# Side-chain replacements in a minibinder against FucA

The starting design was a 63-residue minibinder that laid two helices across a loop-rich surface of FucA from Dehalococcoides.

Target sequence: MNRQIPPETLNWFIQAGKLLFSRGLVSSHSGNLSQRQQDKLYITRTGSSLPLFAETDLILTGIDYDDQFTPLASSELPVHRAIYRRTSAKAIVHAHPPYAAALSLLKAEIIPDCGEGLYCMGAIPVIGFGERVHPGGMAEEAAQALENRKIIVVAGHGSFAIGETIEEALKYTFALEEMCQVTYLARQLKRAC

Starting design: MTESERLMIEFKALNNRALELYRAYEASGGDPEIQAEHLRWYEMAKEVLAELLDAFEEEEARQ

Folding the sequences together gives this model.
């Protein structure tokens, strides 16, 4: 069952893993991805390496129920499940963009500080701002924030992006970090002047 | 204990060891000897995972 994965699905997990790693948005063992399949989801397994991702690393398990494959799934499966239950998302990308993570320790929202670029994403909510750790409880807050956003940041942790495809969620992830990097650098230049 | 139950226990042990070695690799600042050991355990975990997935299919087919 797990081995009859559509080739296009597997290819996007492999390609997204390589792209995220090459852009410095995950370490070799951080981040996770999922894609909805009716009442189930394909999700990256516990302990998988996104830049080394292979077919056996892709787990199919239930959105609203556990099965024998559930223990193999990413430890962040509850967050992915909550998002699919509250939104129309078909794909989720969880990454650790460094500039977004840094700004999330300083602000409850990330707002592009580049003038004309503000219309692309709007304010990005920072879930759990002022807190260090939100295991379990973060899942519902993250899912609620994604009901009317395509991407959010969990304070000091990382981003969750949604889309109709992994490619779409990946684009929001790249856009977030690029805006955060520009914002950070621009503020540093102002301080130095 | 079923074959899949035994393989799940083995997979979890190997996977946890691989993750411990990865954390040691990071803490060492990128020691290539620790990286090599991590990759050996990572590959062992992958081999057992493939066996585990096969065992799930075989057990389902018997039902």

All structures were predicted, and every effect rests on computed scoring rather than measurement.

At one end of the interface, binder Leu19, Tyr22, His38 and Tyr42 surrounded target His29. Near the middle, binder Asn15 hydrogen-bonded to target Arg45 and the Thr46 backbone. At the other end, binder Met8, Phe11, Leu49, Leu52, Leu53 and Phe56 covered a patch around target Phe69, Pro71 and Leu72. Each mutant was made from, and compared with, the best binder so far, called the incumbent.

1. Tyr22Leu with Leu39Ser scored far below the incumbent. Binder Tyr22 had hydrogen-bonded to target Ser28 and rested against His29, whereas binder Leu39 only grazed target Leu52. The mutant could not be placed reliably. Losing the tyrosine seemed the likelier cause, although the replacements were not separated.

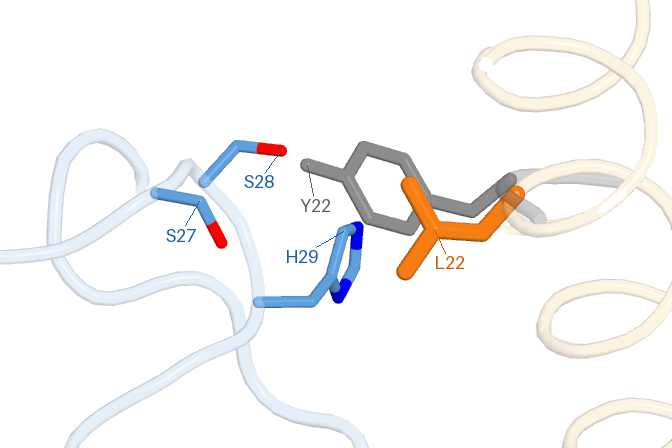
Tyr22Leu overlaid on the earlier pose, with the old side chain gray, the new one orange, and target Ser27, Ser28 and His29 blue. Each close-up shows one of several predicted models, with close polar atoms joined by dashes; the discussion ignores those that don't recur across predictions.

2. Leu52Lys scored below the incumbent. Binder Leu52 had lain against target Leu72, and the mutant's pose was uncertain. A charged side chain probably suited this nonpolar contact poorly.

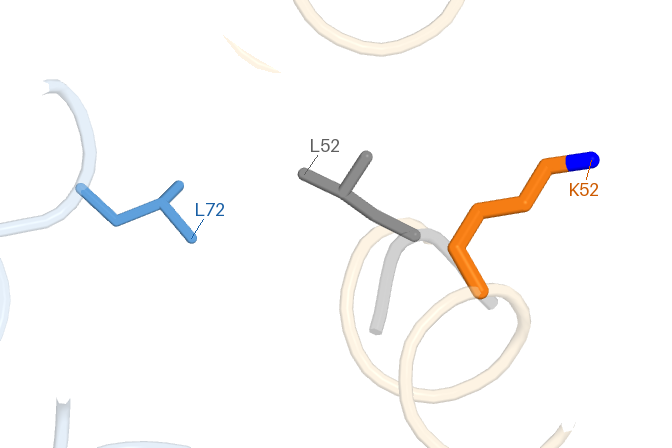
Leu52Lys overlaid on the earlier pose, beside target Leu72.

3. The Tyr42Gln mutant scored far below the incumbent. Binder Tyr42 had contacted target His29, Ser48 and Ser49 and hydrogen-bonded to the Ser49 backbone. No dependable pose remained. Glutamine can form hydrogen bonds, but presumably lacked the reach and broad ring needed along these loops.

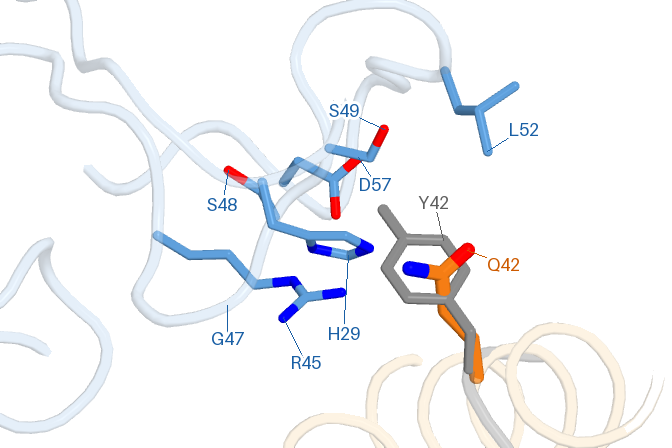
Tyr42Gln overlaid on the earlier pose, near target His29, Ser48 and Ser49.

4. Together, Lys46Arg and Phe56Leu scored far above the incumbent, and both were carried forward. Binder Lys46 had scarcely reached the target. Arginine formed a salt bridge with target Asp57 and a hydrogen bond to the target Leu52 backbone, despite lying near the like charge of target Arg45. Binder Leu56 kept the phenylalanine's contacts with target Gln68 and Phe69. Elsewhere, binder Tyr42 and Glu57 gained contact with target Leu52 and Phe69, respectively, while binder Met8 left target Pro71. The arginine's new bonds offered a plausible explanation, but neither replacement was tested alone.

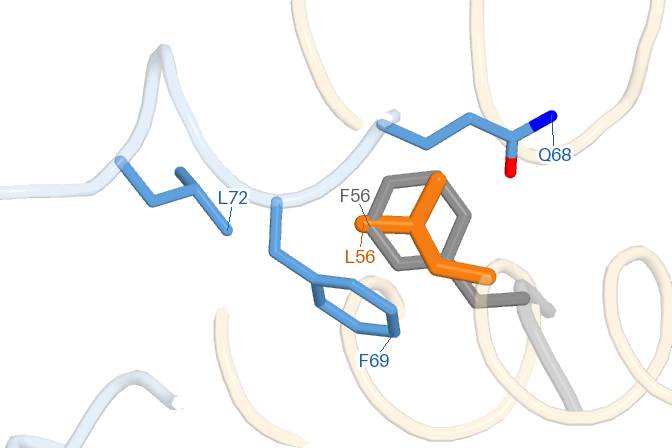
Phe56Leu with target Gln68, Phe69 and Leu72.

5. Glu5Gln scored above the incumbent and was retained. The replacement removed a negative charge from the first helix, but neither side chain touched the target consistently, so the contacts did not explain the gain.

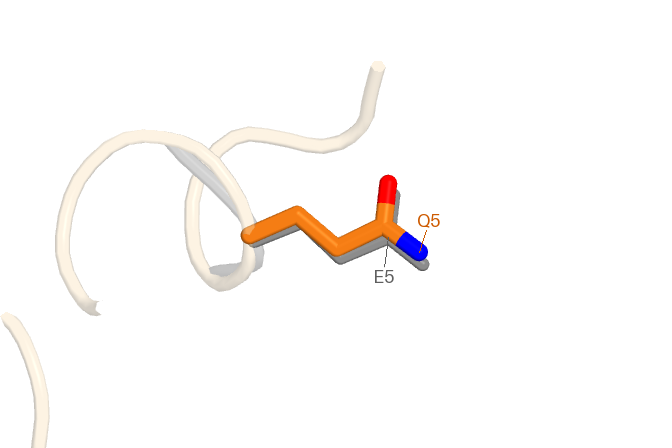
Glu5Gln, with no target residue close enough to draw.

6. Glu37Ala scored about level with the incumbent and was not kept. This second-helix position made no persistent target contact as either glutamate or alanine.

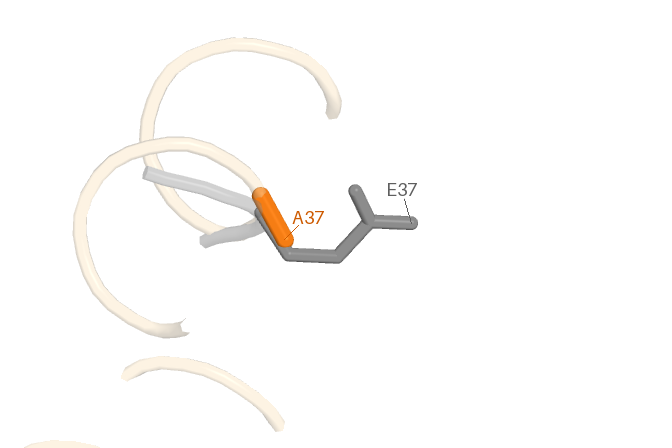
Glu37Ala, with no target residue within drawing range.

7. Combining Asp54Glu and Glu57Asp gave a score far below the incumbent's. Binder Asp54 had touched target Met1 and hydrogen-bonded to its backbone, while binder Glu57 lay against target Arg3 and Phe69, forming a salt bridge with the arginine. The mutant had no reliable placement. Both charges were preserved, which pointed to side-chain length at one or both positions.

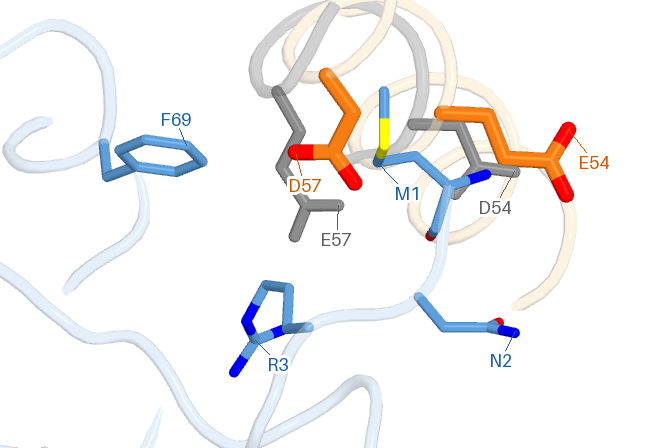
Asp54Glu and Glu57Asp overlaid on the earlier pose, with target Met1, Asn2, Arg3 and Phe69.

8. With Arg46Met, the design scored far below the incumbent. Methionine could reproduce neither the salt bridge to target Asp57 nor the hydrogen bond to the target Leu52 backbone, and the pose became uncertain. Those bonds apparently outweighed any repulsion from target Arg45.

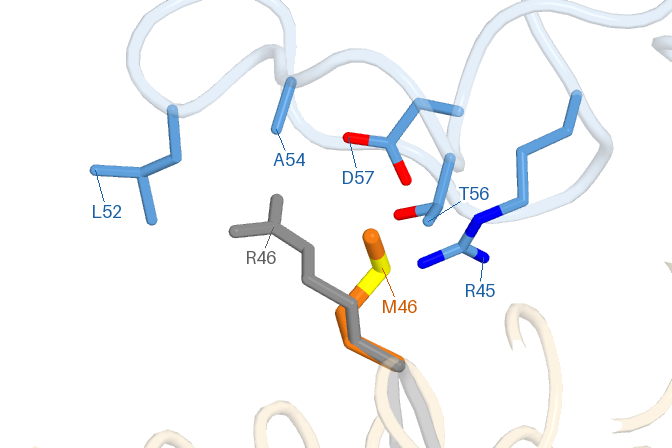
Arg46Met overlaid on the earlier pose, near target Arg45, Leu52 and Asp57.

9. The double mutant Leu19Thr and Tyr42Leu scored far below the incumbent. Binder Leu19 had contacted target His29 and Gly47, and binder Tyr42 had spanned target His29, Ser49 and Leu52. No trustworthy pose emerged. As with Tyr42Gln, losing the ring and its hydrogen bond could account for the drop, though threonine may have contributed.

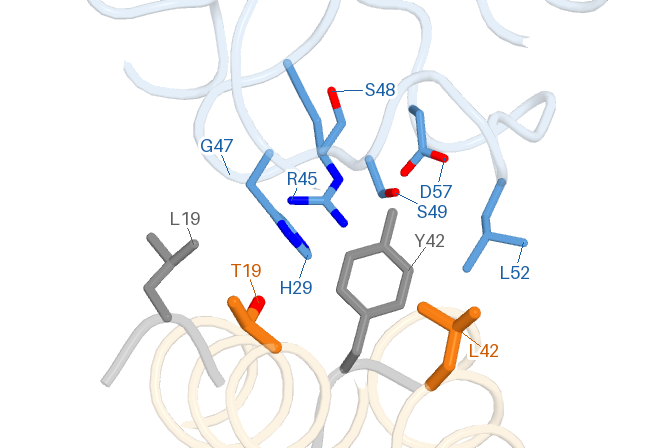
Leu19Thr and Tyr42Leu near target His29, Gly47, Ser49 and Leu52.

10. Leu19Val with Glu57Thr roughly matched the incumbent's score, and neither was kept. Binder Val19 lost steady contact with target His29 and Gly47, while binder Thr57 only brushed target Met1, Arg3 and Phe69. Unless the replacements offset each other, neither the leucine's contacts nor the salt bridge to target Arg3 appeared essential.

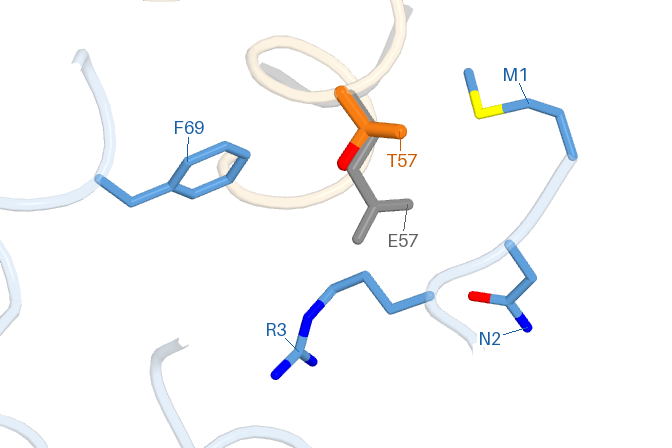
Glu57Thr with target Met1, Asn2, Arg3 and Phe69.

11. Tyr22Thr scored far below the incumbent. The tyrosine had sat against target Ser28 and His29, but the mutant docked differently, with binder Thr22 against target Phe21. Taken with the first mutant, this suggested that the large ring helped hold the original orientation.

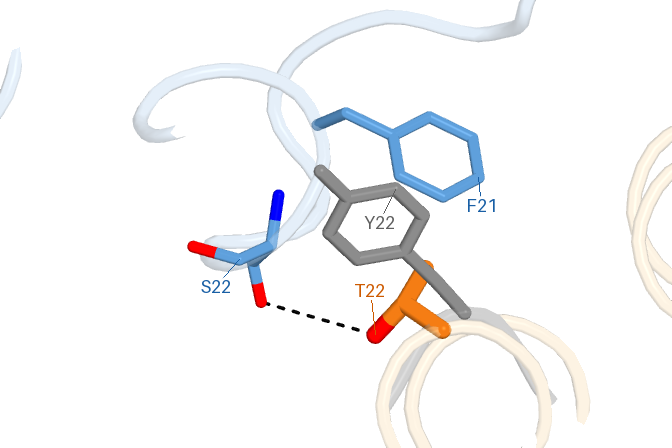
Tyr22Thr with the old binder overlaid on the new pose, beside target Phe21 and Ser22.

12. His38Lys put the score far below the incumbent's. Binder His38 had both leaned on and hydrogen-bonded to target His29, and the mutant's placement was unreliable. A flexible, charged lysine probably could not mimic the ring's shape and bonding geometry.

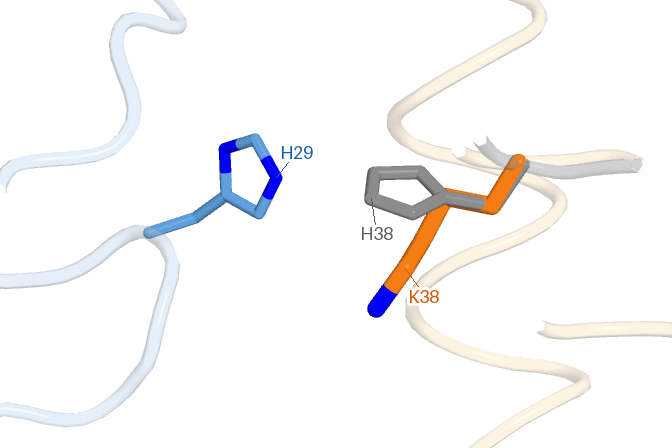
His38Lys overlaid on the earlier pose, beside target His29.

13. The Glu57Leu mutant scored above the incumbent and took its place. Binder Leu57 gave up the salt bridge but stayed against target Arg3 and Phe69. Leucine plausibly suited the aromatic ring and the arginine's hydrocarbon stem better. A preference for nonpolar bulk with enough reach would also fit the lack of gain in the mutants carrying the shorter aspartate or threonine.

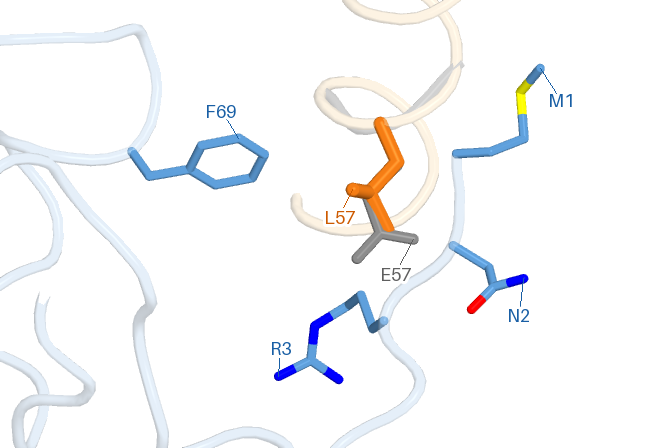
Glu57Leu with target Met1, Asn2, Arg3 and Phe69.

14. Met8Leu paired with Phe11Ser scored far below the incumbent. Binder Met8 had covered target Pro71 and Leu72, whereas leucine only skimmed the latter. Serine lost the phenylalanine's contacts with target Arg45 and Leu72. Binder Lys12 and Asn15 also lost their hydrogen bonds to the target backbone, and binder Leu19 left target Gly47. The first helix seemed to have loosened, though neither replacement could be singled out.

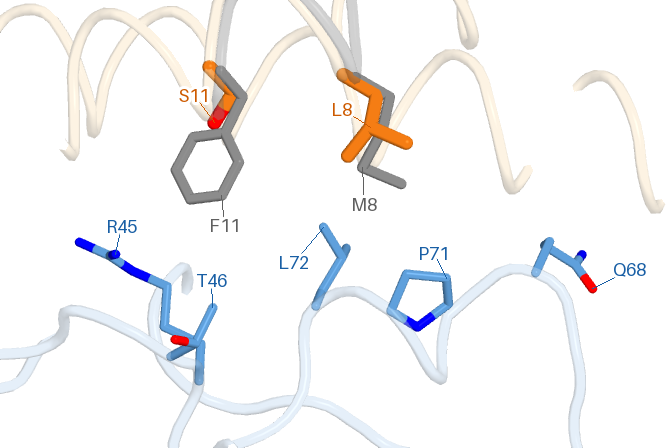
Met8Leu and Phe11Ser near target Arg45, Pro71 and Leu72.

15. Ala50Lys scored about the same as the incumbent and was not adopted. Lysine settled against target Thr56, which alanine had hardly reached, and binder Tyr22 gained a hydrogen bond to the target Ser28 backbone. The added contacts brought no evident benefit.

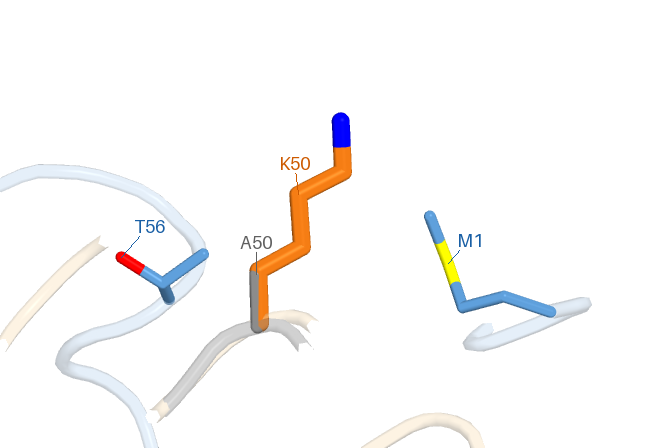
Ala50Lys with target Met1 and Thr56.

The best design was mutant 13, carrying Glu5Gln, Lys46Arg, Phe56Leu and Glu57Leu. It scored far above the starting design, and its interface was predicted with confidence.

Final design: MTESQRLMIEFKALNNRALELYRAYEASGGDPEIQAEHLRWYEMAREVLAELLDALLEEEARQ

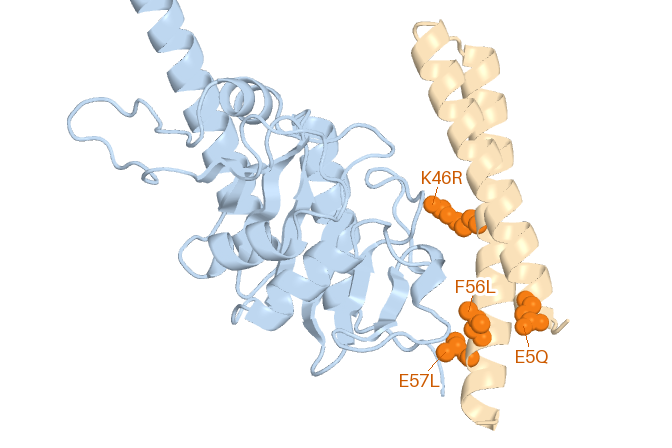
The final complex, with the target pale blue, the binder pale orange and the replaced side chains as orange spheres.

The predictions favored a binder that surrounded target His29 with hydrogen-bonding rings: tyrosine at positions 22 and 42 and histidine at 38. They also favored arginine at 46, reaching target Asp57 and the neighboring backbone. Over target Phe69, Pro71 and Leu72, they preferred nonpolar binder side chains, namely Leu52, Leu57 and the Met8 and Phe11 pair, with leucine sufficient at 56. Glutamine was preferred to glutamate at 5 for no visible reason. The changes to avoid were removing any of the three rings around target His29, making position 46 nonpolar, placing lysine at 52, and the paired replacements tried at 8 and 11 or at 54 and 57.